# Designing a minibinder for a MarR family transcriptional regulator

The target is a MarR family transcriptional regulator from Actinomycetes.

Target sequence: MSEEEPVRWLGEDELRAWINLAKVLLTLPGALESQLLRDADLTLLGYLILARLSAVPGESLRMSEIAEMANGSLPRISHAVARLEDRGWVTREVCTGQGRRFTTATLTEAGRAHLAAAAPAHVTTVRRLVTDPLGEDFVRVGRAVERIVEALGLPTEILKPE

Starting binder: SMLDEMYAVYDEANAFRLKVRAGINMSDAKLEARLSYHIPQIEKILVAAQAYLDKYGPKLPEELYKDLIIAQDARYDTLDEHKAHRAAARARQ

A model of the two together, with the target as the first chain:
Amino acid sequence: MSEEEPVRWLGEDELRAWINLAKVLLTLPGALESQLLRDADLTLLGYLILARLSAVPGESLRMSEIAEMANGSLPRISHAVARLEDRGWVTREVCTGQGRRFTTATLTEAGRAHLAAAAPAHVTTVRRLVTDPLGEDFVRVGRAVERIVEALGLPTEILKPE
Amino acid sequence: SMLDEMYAVYDEANAFRLKVRAGINMSDAKLEARLSYHIPQIEKILVAAQAYLDKYGPKLPEELYKDLIIAQDARYDTLDEHKAHRAAARARQ
Repeated sequence: MSEEEPVRWLGEDELRAWINLAKVLLTLPGALESQLLRDADLTLLGYLILARLSAVPGESLRMSEIAEMANGSLPRISHAVARLEDRGWVTREVCTGQGRRFTTATLTEAGRAHLAAAAPAHVTTVRRLVTDPLGEDFVRVGRAVERIVEALGLPTEILKPE
Repeated sequence: SMLDEMYAVYDEANAFRLKVRAGINMSDAKLEARLSYHIPQIEKILVAAQAYLDKYGPKLPEELYKDLIIAQDARYDTLDEHKAHRAAARARQ
């Protein structure tokens, strides 16, 4: 926002929509994490890391690539991956490629099995809290939210764009 | 301290790349100038951190070594992204 421009206050309809979004932002992550902790002994971030690893070739990523999930917060991702490694669900290895060293995180067989066991209940929860209430609107809302993701400087291209 | 200043400059560069991803409203000439300012700053901390890793890396606790390697790899990613944005800005001019 320009330092000399007047404030572009939200109109009545915009404010109503924003308040609803703010309620979701304040409550949905906790609801999802409570379900994951109860059913799978996973944090939300831990689940998403396992899921991301399972979706890529070799089920392995550089730690810096995983950190993109948390807007480049390496301490947060390093801590989360360390917890997954303690449980035997991920392993970390220092590798060398083209004269550079990097650390990879790789999904283990136990991690793959744990994710597979955890996923049905988690998907059911996502369906109940998010996709079913939105119905046919869910995909359209997801596409609209991509513009917010881009405005936050977050990657939208974990999978190649169409 | 001097190390604190180096890391503060790196944090500035890292924050700037996120703004570029988000669609910074800046001319290509100004964008190039800002990226050209940051690139040597990132290179400087890469060199200093690599020297530390080369000297002390084999002696570090395994978890600390892994974390330092993670941080170094992320700095290479930031540098590569800066260079890519600079090349694109130059091509548009």

All structures and effects on binding described here are computed predictions, not measurements.

## 1. L18A, R21M and A74L

Are the binder changes L18A, R21M and A74L predicted to weaken binding? Yes, they are. In the starting design, Arg21 on helix 1 forms a salt bridge with target Glu68, while Leu18 and helix 3's Ala74 only graze the target. Methionine cannot keep that bridge, and leucine may crowd position 74. The mutant has no reliable modelled placement, so the cause stays open, and the starting design remains the running best.

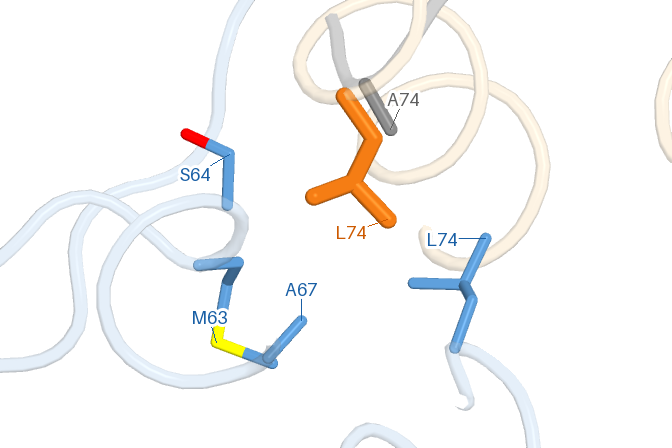
A74L beside target Ser64 and Leu74, with the old side chain gray, the new one orange and target residues blue. These views use one predicted model apiece and draw its polar contacts as dashes; only those that persist from model to model count as bonds in the text.

## 2. R17A, L18F and A74V

How does the R17A, L18F, A74V mutant stack up against the running best on predicted binding? Roughly level. The larger Phe18 rests against target Leu152 and Gly153, and Val74 against target Ser64 and Leu74. Meanwhile Ala17 gives up a faint contact with target Glu68, binder Arg21 loses its bridge to that residue, and binder Ala22 leaves target Ala151. Gains and losses may cancel, and nothing is kept.

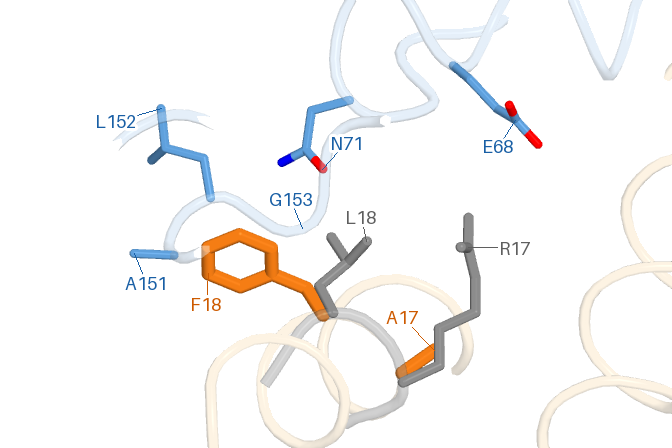
L18F and R17A near target Glu68, Leu152 and Gly153.

## 3. D73E

Is D73E expected to help, hurt or make no difference? It hurts. Binder Asp73, on helix 3, makes a salt bridge with target Arg62, hydrogen-bonds to target Ser64 and lies against target Phe102. Glutamate has the same charge but one more carbon, and with it the binder's position becomes uncertain. This site probably needs aspartate's short reach as well as its charge, and Asp73 stays.

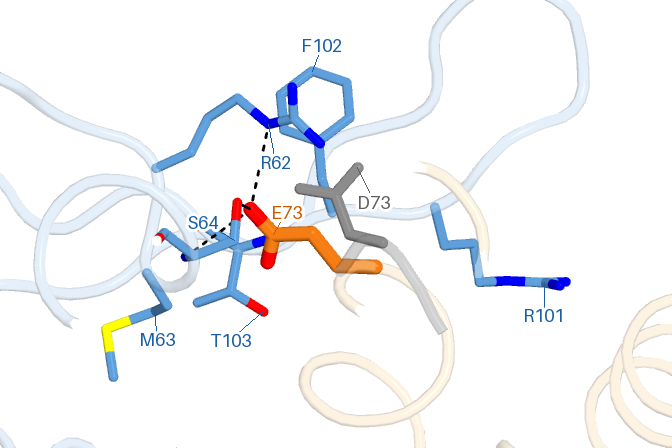
D73E among target Arg62, Ser64 and Phe102.

## 4. K66I

Does K66I send predicted binding up, down or nowhere? Up. Lys66, on binder helix 3, holds a positive charge close to target Arg92. Isoleucine is uncharged and only brushes target Arg92, Val94 and Thr103, so relief from repulsion is a likelier explanation than new packing. The gain comes even though binder Asp77 now sits near the like-charged target Glu68. K66I joins the running best.

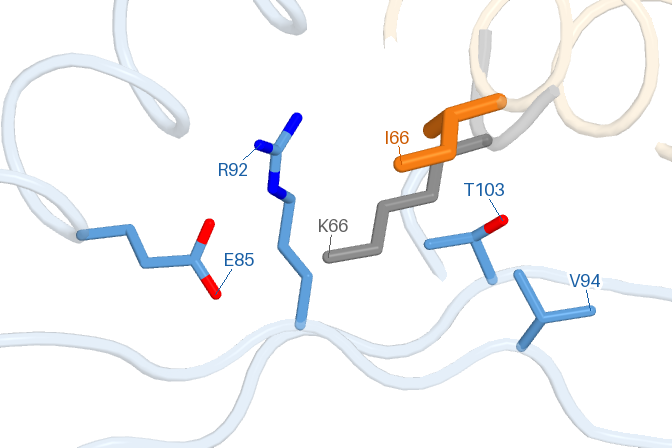
K66I beside target Arg92, Val94 and Thr103.

## 5. I70V and D80N

Do I70V and D80N weaken binding in the prediction? No, it looks unaffected. On helix 3, the shorter Val70 keeps isoleucine's contacts with target Met63 and Thr103 but no longer reaches target Leu74. Neutral Asn80 loses the salt bridge to target Arg100, which pairs with binder Asp73 instead. That substitute, and the easing of repulsion between binder Asp77 and target Glu68, may offset the losses. Neither change is adopted.

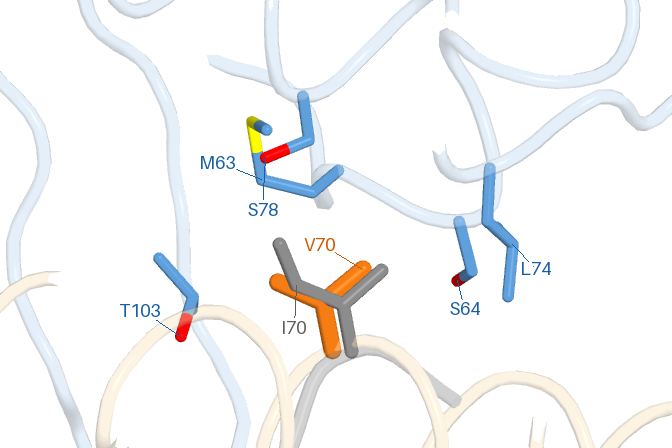
I70V with target Met63, Leu74 and Thr103.

## 6. A22E, Y76P and D80N

Where does the A22E, Y76P, D80N mutant stand against the running best on computed binding? Far behind it, with no dependable bound arrangement. Glu22 puts a charge where alanine meets the nonpolar target Ala151. Pro76 replaces a tyrosine lying against target Arg100, and it lacks the backbone hydrogen that helix 3 needs. D80N is tolerated in mutant 5, so suspicion falls mainly on the other two. All three are dropped.

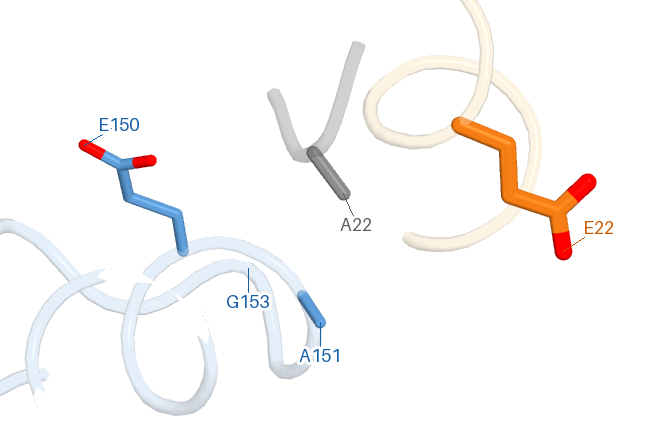
A22E near target Glu150 and Ala151, with the mutant laid onto the earlier design's pose.

## 7. N14Y

Should N14Y be rated helpful, harmful or neutral for predicted binding? Very harmful. Asn14, on binder helix 1, has no consistent contact with the target, and the tyrosine mutant cannot be placed with confidence. A bulky ring may be hard to accommodate in this version of the binder, but the contacts do not explain the drop. The running best is unchanged.

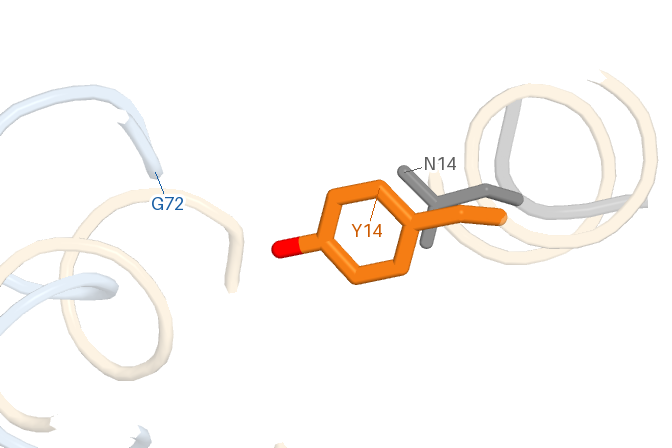
N14Y near target Gly72, with the mutant laid onto the earlier design's pose.

## 8. Q50E, Y76N and D80E

With Q50E, Y76N and D80E, is modelled binding up, down or flat? Up. Gln50 on helix 2 makes no lasting contact, whereas Glu50 forms a salt bridge with target Arg101, and binder Leu53 settles against the same arginine. On helix 3, Asn76 still touches target Arg100 and Glu80 keeps the bridge to it. The repulsion between binder Asp77 and target Glu68 also disappears.

Acids suit these neighboring arginines, although no single change can be credited. All three are carried forward.

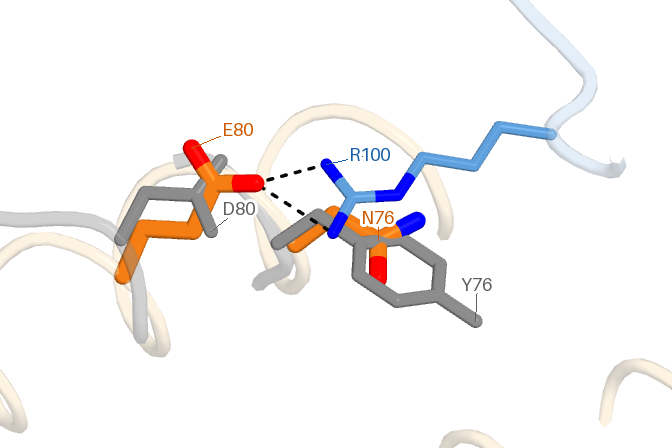
D80E and Y76N beside target Arg100.

## 9. L53F, D73H and A74P

Would L53F, D73H and A74P be expected to weaken binding? Yes, severely, and the model finds no convincing complex. Phe53 adds bulk where leucine meets target Arg101. His73 removes the acid that pairs with target Arg62, and Pro74 risks kinking helix 3 where alanine touches target Leu74. Any of these could contribute, and none is retained.

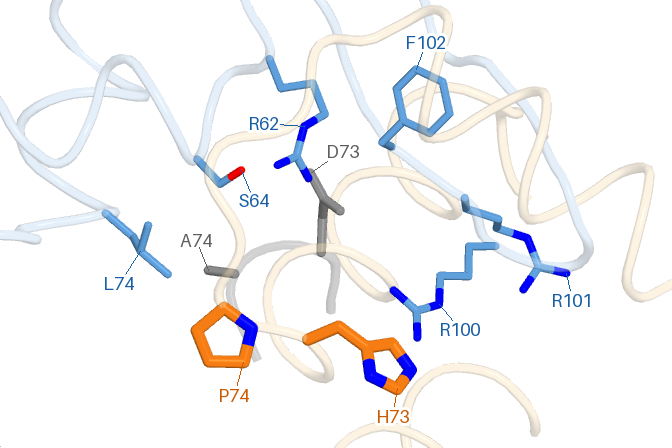
D73H and A74P near target Arg62, Ser64 and Leu74, overlaid on the earlier design's pose.

## 10. A22M, L53Y and A74I

How does predicted binding for A22M, L53Y and A74I compare with the running best? It falls behind. All three side chains grow. Met22 shifts from target Ala151 to Leu152, Tyr53 meets target Arg101 more loosely than leucine does, and Ile74 trades target Leu74 for Ser64.

Binder Asp73 and Asp77 gain bridges to target Arg100, but Asp73 fits less closely against target Arg62. The added bulk may nudge the binder out of its better fit, and the changes are discarded.

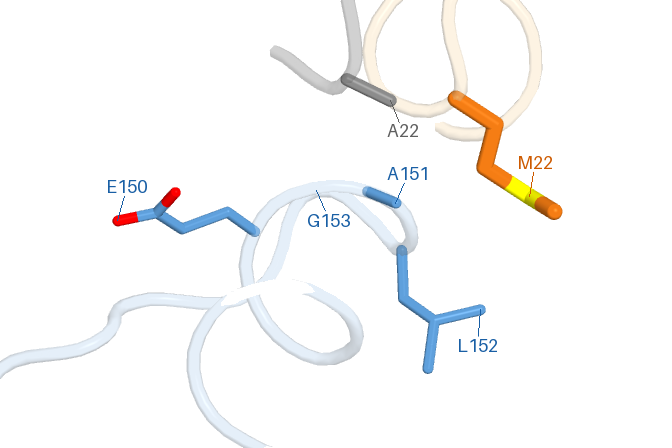
A22M beside target Ala151 and Leu152.

## 11. Y10H and N14Y

Are Y10H and N14Y together predicted to help, hurt or be neutral? They help. On helix 1, His10 keeps tyrosine's contact with target Leu74 and adds a hydrogen bond to the backbone of target Gly72. Asn14 by now grazes target Asn71, and Tyr14 lies against both Asn71 and Gly72 in that loop.

N14Y alone fares very badly in mutant 7. The smaller histidine, one helical turn away, may make room for its ring, though the changes from mutant 8 are also present now. The pair enters the running best.

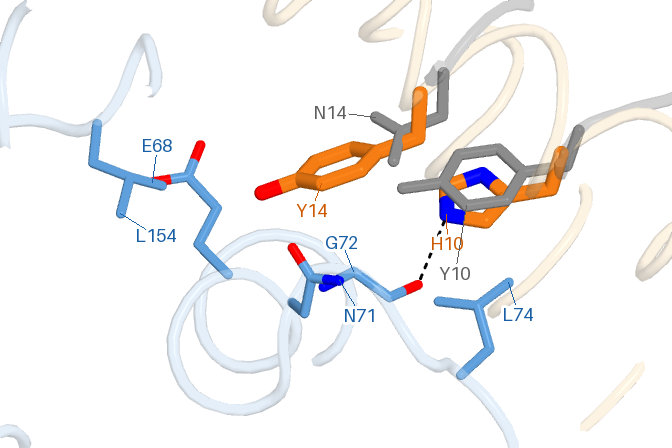
N14Y and Y10H with target Asn71, Gly72 and Leu74.

## 12. D54W and I66D

Which way do D54W and I66D move computed binding: up, down or neither? Sharply down. Trp54 on helix 2 loses aspartate's salt bridge with target Arg101 and finds no stable replacement contact. Asp66 might seem a natural partner for target Arg92, yet it loses even isoleucine's light contacts there. Binder Glu63 also loses its bridge to target Arg92, and binder Ile69 leaves target Val94.

An opposite charge nearby does not guarantee a salt bridge. The harm cannot be divided between the two changes, and both are rejected.

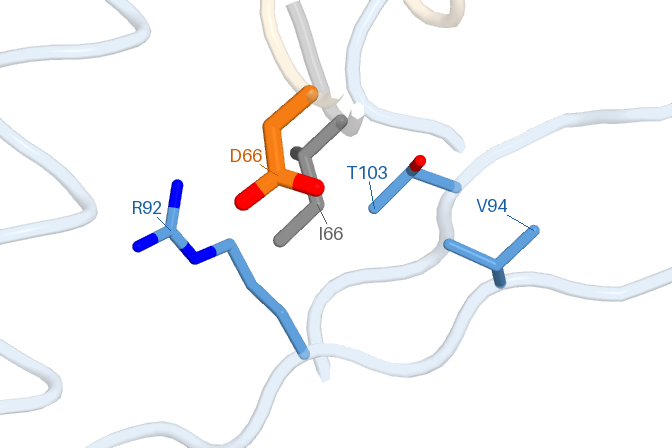
I66D near target Arg92, Val94 and Thr103.

## 13. Y7H, D73R and E80N

Does predicted binding weaken with Y7H, D73R and E80N? Yes, greatly, leaving no trustworthy placement. His7 shrinks a helix 1 ring that rests on target Leu74 and Pro75, and Asn80 removes the charge paired with target Arg100. Arg73 puts a long, positive side chain where aspartate pairs with target Arg62. That reversal is the likeliest cause, though it is not tested alone. The running best stands.

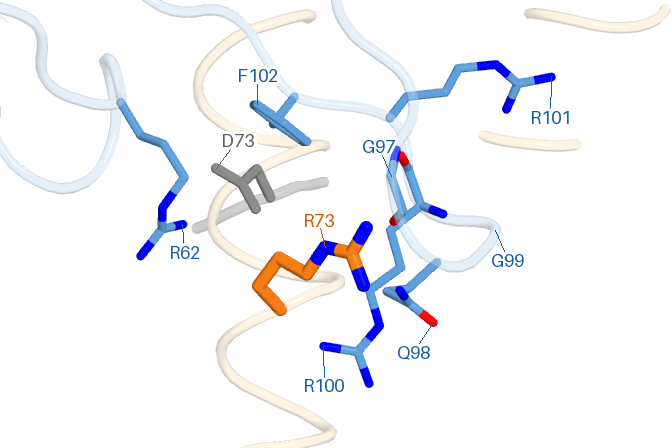
D73R near target Arg62, Arg100 and Phe102, overlaid on the earlier design's pose.

## 14. Y7R, A48E and R75A

How does the Y7R, A48E, R75A mutant measure up to the running best on expected binding? It comes out ahead. Arg7 keeps tyrosine's contact with target Pro75 but loses the one with target Leu74. Binder positions 48 on helix 2 and 75 on helix 3 have no regular target contact before or after, so the contacts do not explain the gain. Adding an acid and removing an arginine there might suit the target's arginine-rich surface, or steady the binder's fold. All three changes are kept.

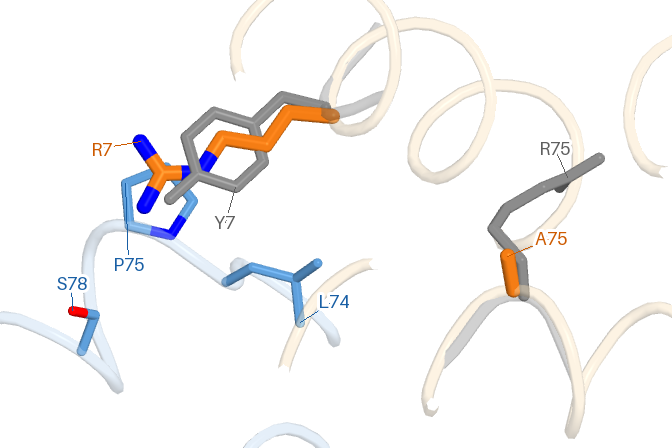
Y7R and R75A with target Leu74, Pro75 and Ser78.

## 15. E50L, Y65R and D73L

Do E50L, Y65R and D73L rate as a help, a harm or neutral in the prediction? A large harm, and the bound position is unresolved. Leucines replace the acids that pair with target Arg101 and Arg62, while Arg65 replaces a helix 3 ring lying against target Val94. Leu73 resembles aspartate in shape but can make neither its salt bridge nor its hydrogen bond. Lost charge pairing plausibly contributes, and the mutant is set aside.

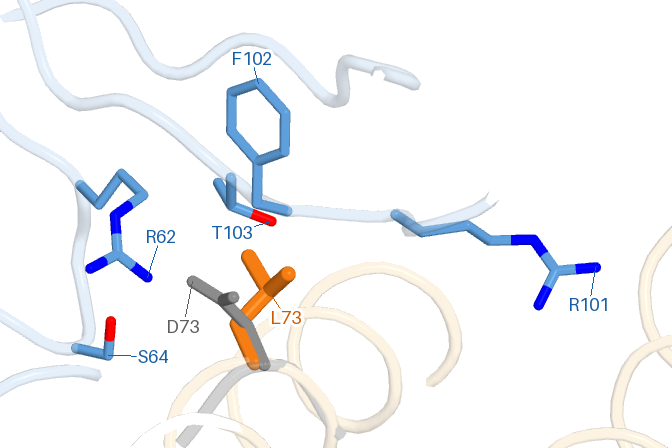
D73L near target Arg62, Ser64 and Phe102, overlaid on the earlier design's pose.

## 16. R7Y

Is predicted binding up, down or flat with R7Y? Flat. Tyrosine regains the contact with target Leu74 and, like arginine, rests on target Pro75. Since undoing Y7R costs nothing evident, the gain in mutant 14 probably comes from A48E, R75A or both. Arg7 stays.

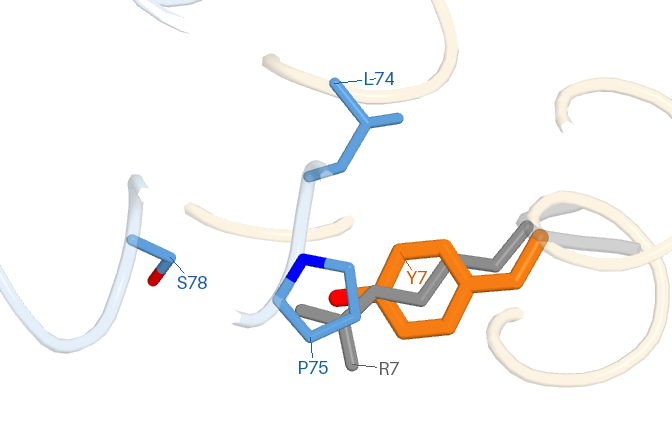
R7Y beside target Leu74 and Pro75.

## What this target wants from a binder

The overall best is mutant 14, which carries Y7R, Y10H, N14Y, A48E, Q50E, K66I, R75A, Y76N and D80E. It is predicted to bind far better than the starting design, with a confidently modelled interface.

Final binder: SMLDEMRAVHDEAYAFRLKVRAGINMSDAKLEARLSYHIPQIEKILVEAEAYLDKYGPKLPEELYIDLIIAQDAANDTLEEHKAHRAAARARQ

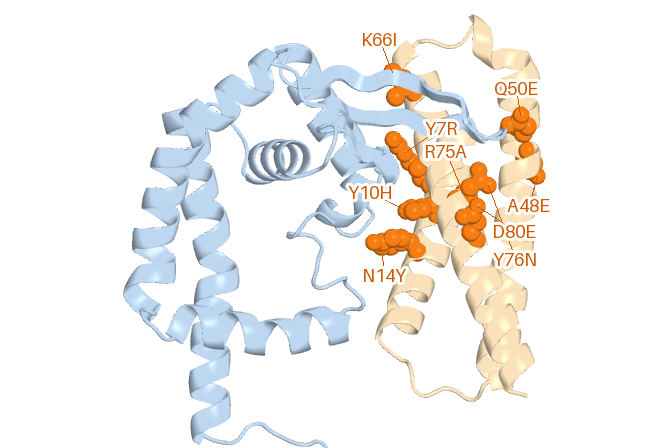
The final complex, with the target pale blue, the binder pale orange and side chains that differ from the start as orange spheres.

The predictions favor acids facing the target's arginines. Binder Asp73 and Asp77 engage target Arg62 and Ser64, Glu50 and Asp54 pair with target Arg101, Glu63 with target Arg92, and Glu80 with target Arg100. Position 73 looks especially strict: every mutant replacing its aspartate does worse, even with glutamate alone.

Nonpolar residues fill in around these pairs. Binder Tyr65, Ile69 and Ile70 cover target Val94, Phe102, Met63 and Thr103, and binder Leu53 lies against target Arg101. At binder position 66, uncharged isoleucine is favored over lysine. On helix 1, the predictions favor His10 and Tyr14 together against the target's Asn71–Gly72 loop, while position 7 accepts arginine or tyrosine.

They give reason to avoid a positive charge beside target Arg92 and Tyr14 without its accompanying changes. Proline in helix 3, the loss of Asp54, and large side chains at binder positions 22, 53 and 74 also look unfavorable, though these are seen only in combination with other changes.